User: A histidine on a loop of my target, a YdhG-like domain-containing protein from Actinomycetes, lies against both contacting helices of an 87-residue minibinder.

Target: MTTIDELVAGLDDERRETATRLCTLLDSALPEASARVYHGHPVWLDEARPVAGFKPFPRYVTFMIWNAEPIDDTSGTLVPGARMSTVKYAAAEEIDEALVRDWLARSAGVRGA

Starting binder: DEEIIREDFEDLMEFIRSVLEDMREAESLREAREFRDNIRALLRGFEKEYGGKMSEELRREYERFKREVERELEEIIREYEERERRQ

Co-folded model of the target and the binder:
């Protein structure tokens, strides 16, 4: 498989626009994270632990955030899972960047504990 | 570290099960096949990262999960093929 840039470049126009917006956002929000293709999709890692990432699909891009318990997402936007929470973006315009940054900040309060 | 690999495997299982639910709601055989290919890519990515690093126990669990996923993928695709053949 490939780099994040190569993976994103291979997407259709709408998926690529959404993925590019997420890359820019995550690079900005997680400047100390290592970003790479991890398990077949882009992930930002704190050392060896995934923090956030995304996976493109036919009609949407799934955004993922690990350590979501401390987030307390009152907006109801995140779909909770056992170890990660997700949201699907059908278009780049659906990304609320301020909300995503807030989620990441709240998640960062409990890292690898 | 075995604990990290096990945690990643648990994440993979949860994620793939969620994507399978989305695949069952695909609007066409073409879309269902795209979901299938994406699920297979997740499996290959996990194997690329950890294929030689899993304990015997974890490898058996992974292989069982992989077989279950592949059987479900084939079943779903067959349903979409049948559906489109009848239309």
């Amino acid at each position: 498989m490939t780099t994040i840039d190569e993976l994103v470049a291979g997407l259709d126009d709408e998926r690529r626009e959404t993925a590019t917006r997420l890359c820019t956002l995550l690079d900005s929000a997680l400047p100390e994270a290592s970003a790479r293709v991890y398990h077949g999709h882009p992930v930002w890692l704190d050392e060896a632990r995934p923090v956030a990432g995304f996976k493109p699909f036919p009609r949407y891009v799934t955004f993922m955030i690990w350590n979501a318990e401390p987030i307390d997402d009152t907006s109801g936007t995140l779909v909770p899972g056992a170890r990660m929470s997700t949201v699907k973006y059908a278009a780049a315009e659906e990304i609320d960047e301020a909300l995503v940054r807030d989620w990441l900040a709240r998640s960062a309060g409990v890292r690898g504990a | 570290d075995e604990e990290i690999i096990r945690e990643d495997f648990e994440d993979l299982m949860e994620f793939i099960r969620s994507v399978l639910e989305d695949m069952r709601e695909a609007e066409s055989l073409r879309e269902a096949r795209e979901f299938r290919d994406n699920i297979r890519a997740l499996l290959r990515g996990f194997e690329k990262e950890y294929g030689g690093k899993m304990s015997e126990e974890l490898r058996r669990e992974y292989e069982r999960f992989k077989r279950e996923v592949e059987r479900e993928l084939e079943e779903i695709i067959r349903e979409y093929e049948e559906r489109e053949r009848r239309q």

How do the two fit together?

Model: That histidine is the target's H39. The binder's first and second helices lie across the target's strands and loops, reaching R83 and R59 as well. All structures and binding effects here are computed, not measured, and may be mistaken. Each mutant carries swaps in the binder and is compared with the working design, the best so far.

User: What would you anticipate for binding with E7R+V19L+D22I+E34D?

Model: A large predicted decline, with no reliable placement on the target. In the first helix, E7 forms salt bridges with the target's R49 and R83, V19 touches its F57, and D22 bonds to its Y60 and K88. Second-helix E34 only grazes target P58. Reversing one charge and removing another plausibly hurts, but no single swap can be blamed.

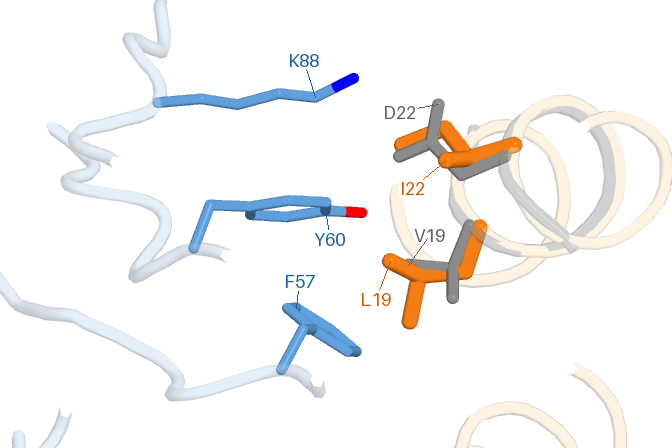
D22I and V19L, laid onto the earlier pose near target F57, Y60 and K88, with old side chains gray, new ones orange and target residues blue. Throughout, dashed lines are the polar contacts of just the one model drawn; only those that persist from model to model count as bonds in the text.

User: With D11Q+V19W+E34I+A41H, does the binder hold on any differently?

Model: Yes, it is predicted to hold far less well, again without a dependable pose. First-helix D11 normally bonds to the target's W66 and R83, while second-helix A41 skims its H39 and G40. Lost bonds or crowding from tryptophan and histidine could be responsible.

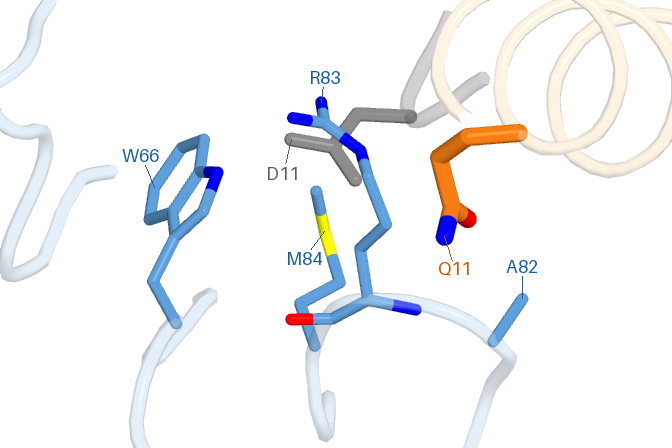
D11Q with target W66, A82, R83 and M84.

User: How does G45W rank against the working design?

Model: Below it in predicted binding. The second-helix glycine hardly reaches the target's H39 and G40. Tryptophan presses against both, but binder E49 loses its salt bridge to target R36, and E7 its bridge to target R49. The ring may be too bulky here.

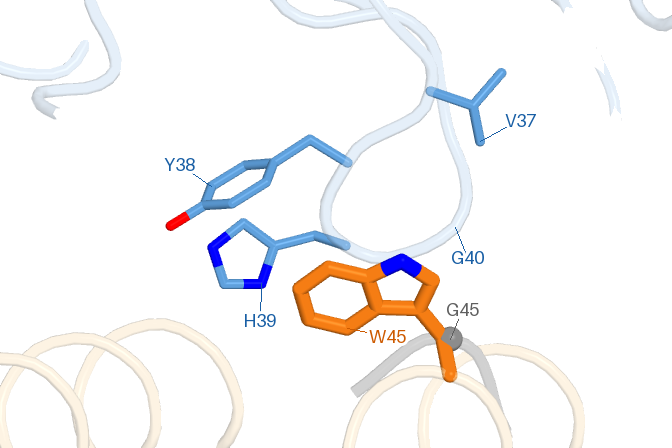
G45W beside target V37, Y38, H39 and G40.

User: What does E31S+N38S do to the strength of the complex?

Model: Nothing notable, by prediction. On the second helix, position 31 gives up the target's P58 and R59, and position 38 loses a hydrogen bond to target K55 while still touching F57. Binder E10 gains a salt bridge to target R83, which may compensate. The starting binder remains the working design.

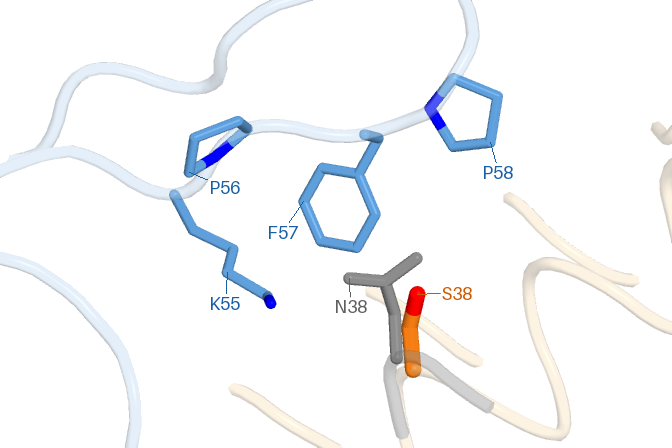
N38S near target K55, P56, F57 and P58.

User: Is D11N+G45S better, worse or the same?

Model: Better in predicted binding, so it becomes the working design. Asparagine replaces the salt bridge to target R83 with a hydrogen bond and rests against W66. Serine meets target H39 and bonds to the G40 backbone, a good job for a small polar side chain. Binder E10 and E14 also gain contact with R83 as E7 loses some. Either swap could supply the benefit.

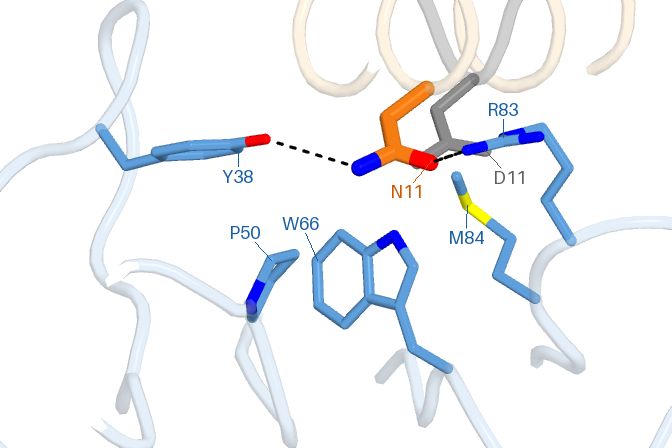
D11N among target Y38, P50, W66, R83 and M84.

User: What would you expect from S45Q?

Model: A steep predicted decline. Glutamine touches the target's H39 and G40 but lacks serine's backbone hydrogen bond. The bridge from binder E49 to target R36 disappears, as with tryptophan, suggesting that long side chains here displace the helix.

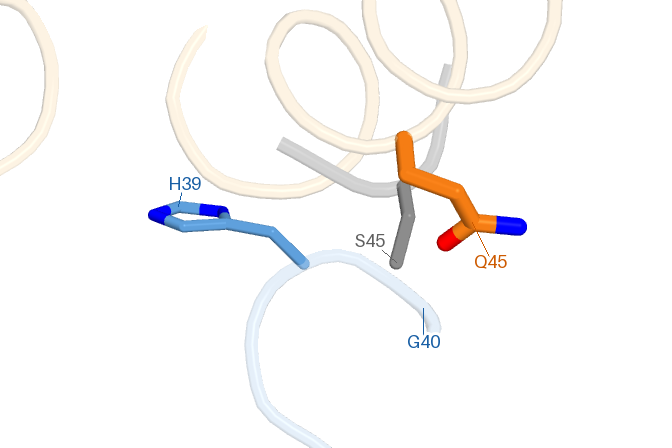
S45Q next to target H39 and G40.

User: Does E10L+F46Y change the binder's hold?

Model: Yes, the modelled hold improves, and both swaps carry forward. On the first helix, leucine gives up glutamate's salt bridge but stays against target R83, perhaps covering the hydrocarbon part of the arginine. On the second, tyrosine contacts target H39 just as phenylalanine does. Their contributions cannot be separated.

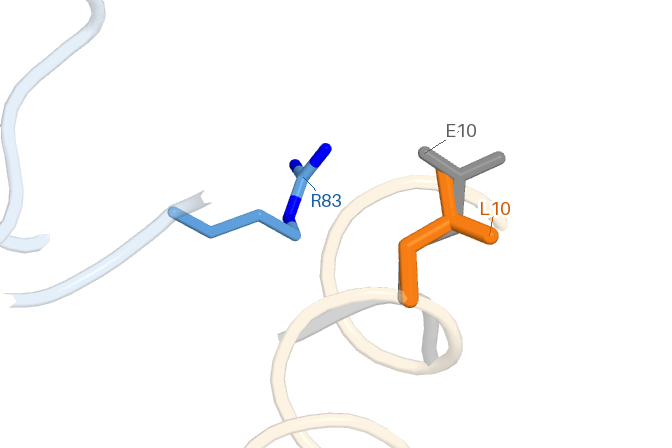
E10L beside target R83.

User: Where does N11E+L42Q rank?

Model: Far below the working design in predicted binding, with no trustworthy pose. N11 hydrogen-bonds to target R83, and second-helix L42 lies against target K55. Glutamate adds length and charge at one site, and glutamine replaces a nonpolar contact at the other. Either could be disruptive.

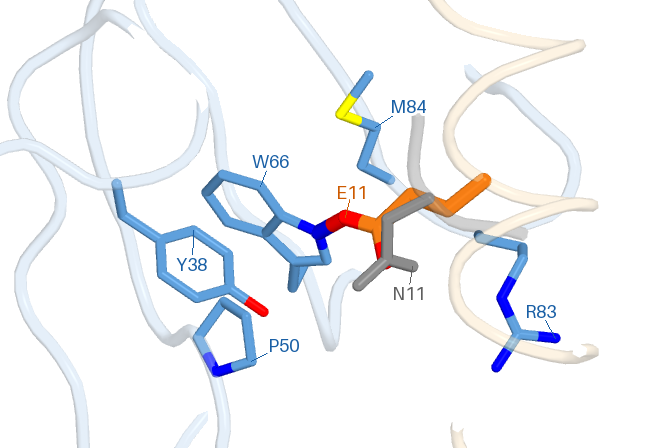
N11E with target Y38, P50, W66, R83 and M84.

User: What does D8E+Y50W do to the complex?

Model: It is predicted to weaken it greatly. First-helix D8 hydrogen-bonds to the target's Y38 and H39, whereas glutamate keeps only the Y38 bond. Tryptophan, on the second helix, bonds to H39 where tyrosine simply leans on it, and binder I4 leaves target A48. Both replacements are larger, so crowding is plausible.

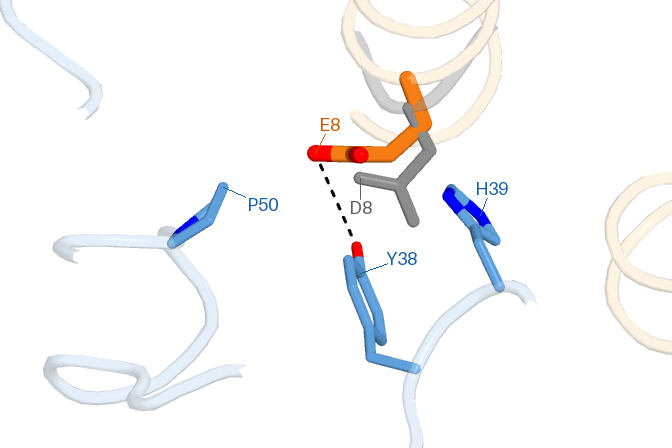
D8E near target Y38, H39 and P50.

User: Is E27L better, worse or the same for binding?

Model: Better, as modelled, and it joins the working design. This residue sits in the loop between the contacting helices. Glutamate forms a salt bridge with target R59, while leucine just lies along it. An exposed salt bridge competes with water, so a nonpolar contact may be worth more here.

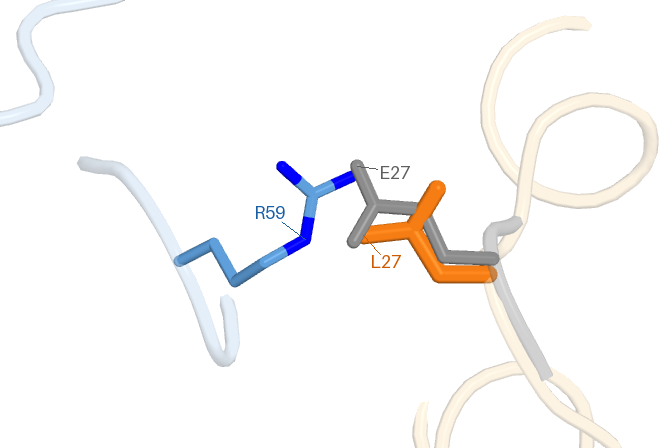
E27L beside target R59.

User: What outcome would you anticipate for L42A?

Model: A large decline in predicted binding. Alanine cannot reach target K55 as leucine does, and only brushes H39. Binder L12 and F15 gain contact with the target's H39 and H41 respectively, but binder D8 and Y50 no longer rest against H39. In this setting, the rearrangement apparently fails to repay the loss.

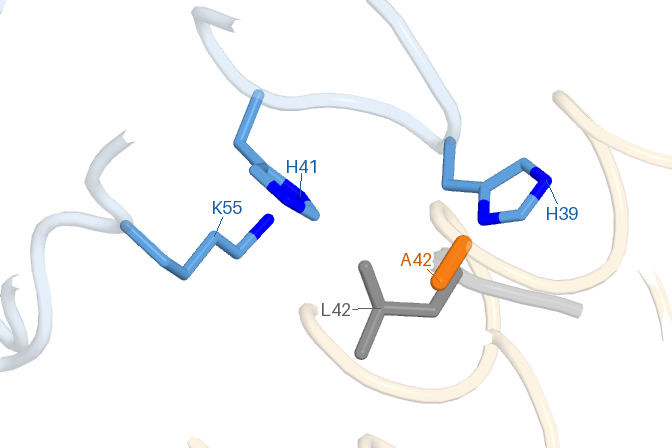
L42A with target H39, H41 and K55.

User: Does S18M make the binder hold on differently?

Model: Not really; predicted binding is about the same, so serine stays. This first-helix serine has no lasting contact, while methionine reaches the target's M84 and T86. Touching more surface does not guarantee a gain.

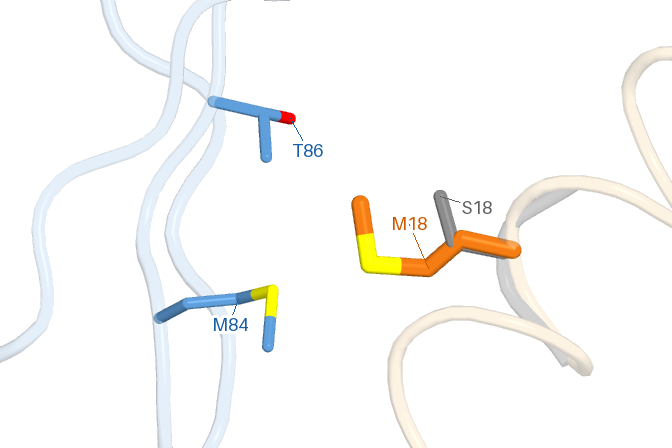
S18M near target M84 and T86.

User: How should L10M+E14F+E34D+Y46V be ranked?

Model: Far below the working design, by prediction. Methionine still meets target R83, and aspartate still meets P58. However, first-helix E14 hydrogen-bonds to the backbone of target A82, R83 and M84, which phenylalanine's side chain cannot do, and valine scarcely reaches H39. Those losses are the likeliest causes, though neither is isolated.

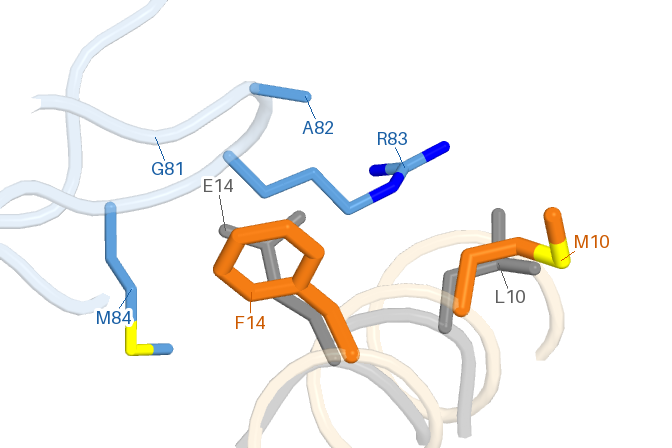
E14F and L10M along target G81, A82, R83 and M84.

User: What does L42A+E72A do to binding strength?

Model: It weakens it in the prediction. Alanine at 42 again loses target K55 and only grazes H39. Position 72, on the third helix, makes no persistent target contact as either residue, so the decline probably comes from L42A.

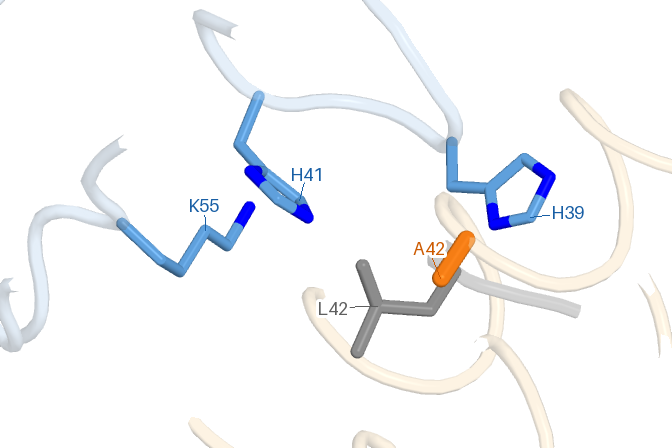
L42A beside target H39, H41 and K55.

User: Is D8S+N38S+L42A+Y46F better, worse or the same?

Model: Better in predicted binding, and all four swaps enter the working design. S8 bonds to target H39 through both side chain and backbone, giving up target Y38. S38 loses the bond to target K55. A42 also leaves K55, but now sits properly against H39, which F46 still touches. Binder L12 gains H39, and F15 gains target H41 while leaving F57. The smaller side chains may together let the target's loop settle closer, which would explain why L42A fares differently in this company.

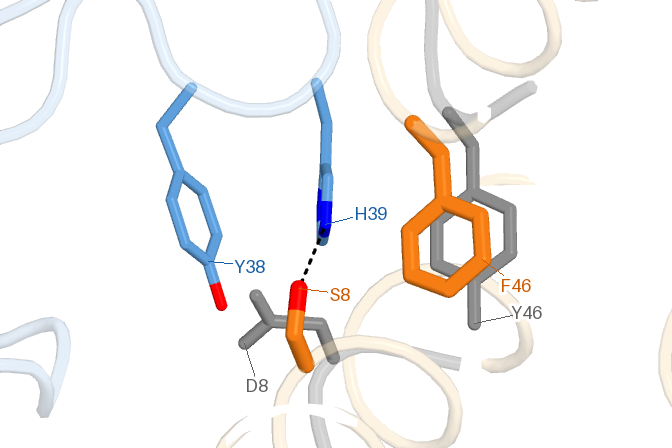
D8S and Y46F around target Y38 and H39.

User: What would you expect with E31I?

Model: A predicted decline. Glutamate's salt bridge to target R59 gives way to glancing contact with P58 and R59. The earlier E31S mutant tolerates losing that bridge, but it still has E27 to pair with the arginine. With leucine at 27, the remaining charge may matter more.

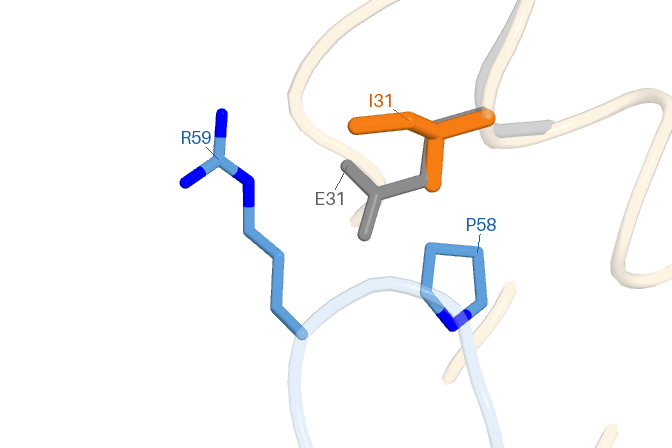
E31I near target P58 and R59.

User: Does F15Y alter the hold on the target?

Model: Not appreciably, as computed, so phenylalanine stays. Both rings sit on the first helix against the target's H41, K55, M64 and M84, and the hydroxyl adds no hydrogen bond to the target.

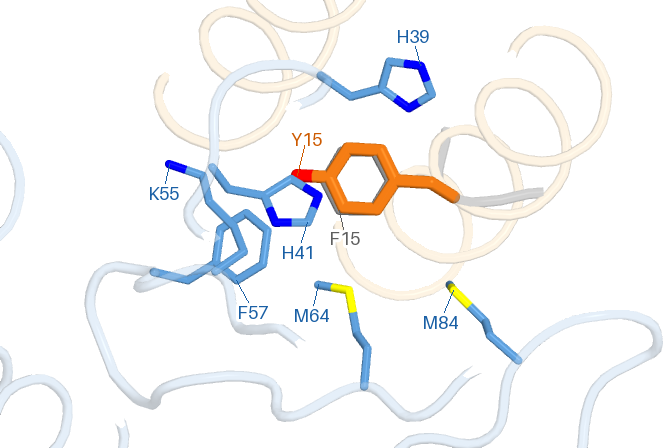
F15Y among target H39, H41, K55, F57, M64 and M84.

User: How does F15E rank?

Model: About level with the working design in predicted binding, and it is not adopted. Glutamate loses the target's K55 and M64 but hydrogen-bonds to its H39 and H41 and touches W66 and M84. Polar bonds seem to offset the missing ring.

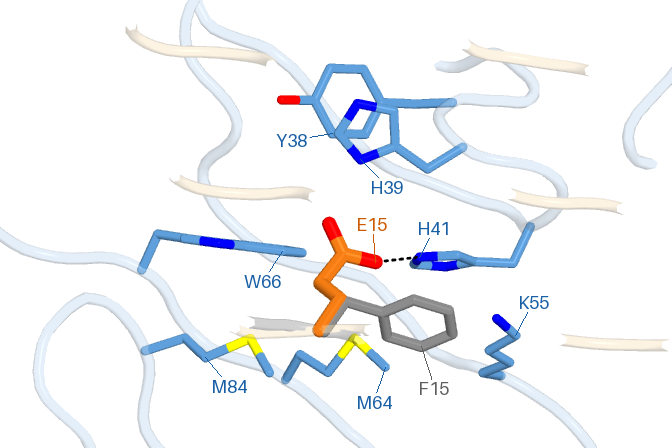
F15E among target Y38, H39, H41, K55, M64, W66 and M84.

User: Which design is best overall?

Model: The one carrying D8S+E10L+N11-for-D11 in the first helix, E27L in the loop, and N38S+L42A+G45S in the second helix, with position 46 back to phenylalanine. Its predicted binding is far better than the starting binder's, and its interface is modelled with confidence.

Final binder: DEEIIRESFLNLMEFIRSVLEDMREALSLREAREFRDSIRAALRSFEKEYGGKMSEELRREYERFKREVERELEEIIREYEERERRQ

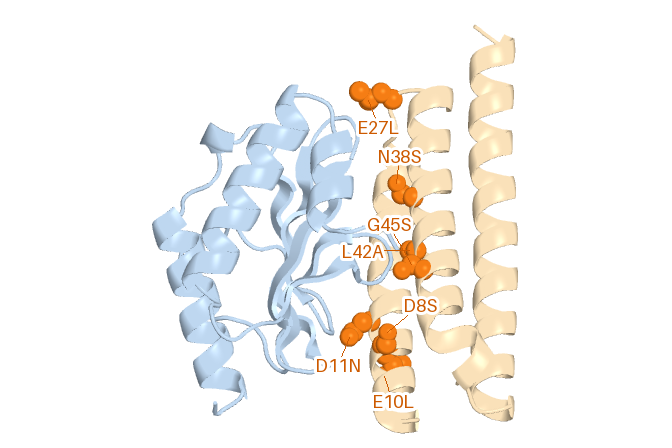
The whole final complex, with the target pale blue, the binder pale orange and side chains that differ from the start as orange spheres.

User: What does this target want from a binder?

Model: Around the target's H39 and G40, the predictions favor a close fit: serines at binder positions 8 and 45 for hydrogen bonds, with L12 and an aromatic ring at 46 alongside. Alanine at 42 is favored only in combination with D8S+N38S+Y46F.

At target R83 and its neighbors, the favored arrangement is binder E7 for a salt bridge, L10 for nonpolar contact, N11 for a hydrogen bond and E14 to bond with the backbone, though the evidence comes from combined swaps. Target R59 is best served by leucine at 27 with glutamate at 31. Binder V19 and F35 cover target F57, while D22 and E49 pair with target K88 and R36. Position 15 accepts phenylalanine, tyrosine or glutamate, and methionine at 18 adds nothing notable.

The predictions argue against long or bulky side chains at 45, shrinking 42 on its own, and isoleucine at 31 alongside L27. More tentatively, they discourage enlarging 8 and 50 together, lengthening 11, and giving up the hydrogen bonds of E14.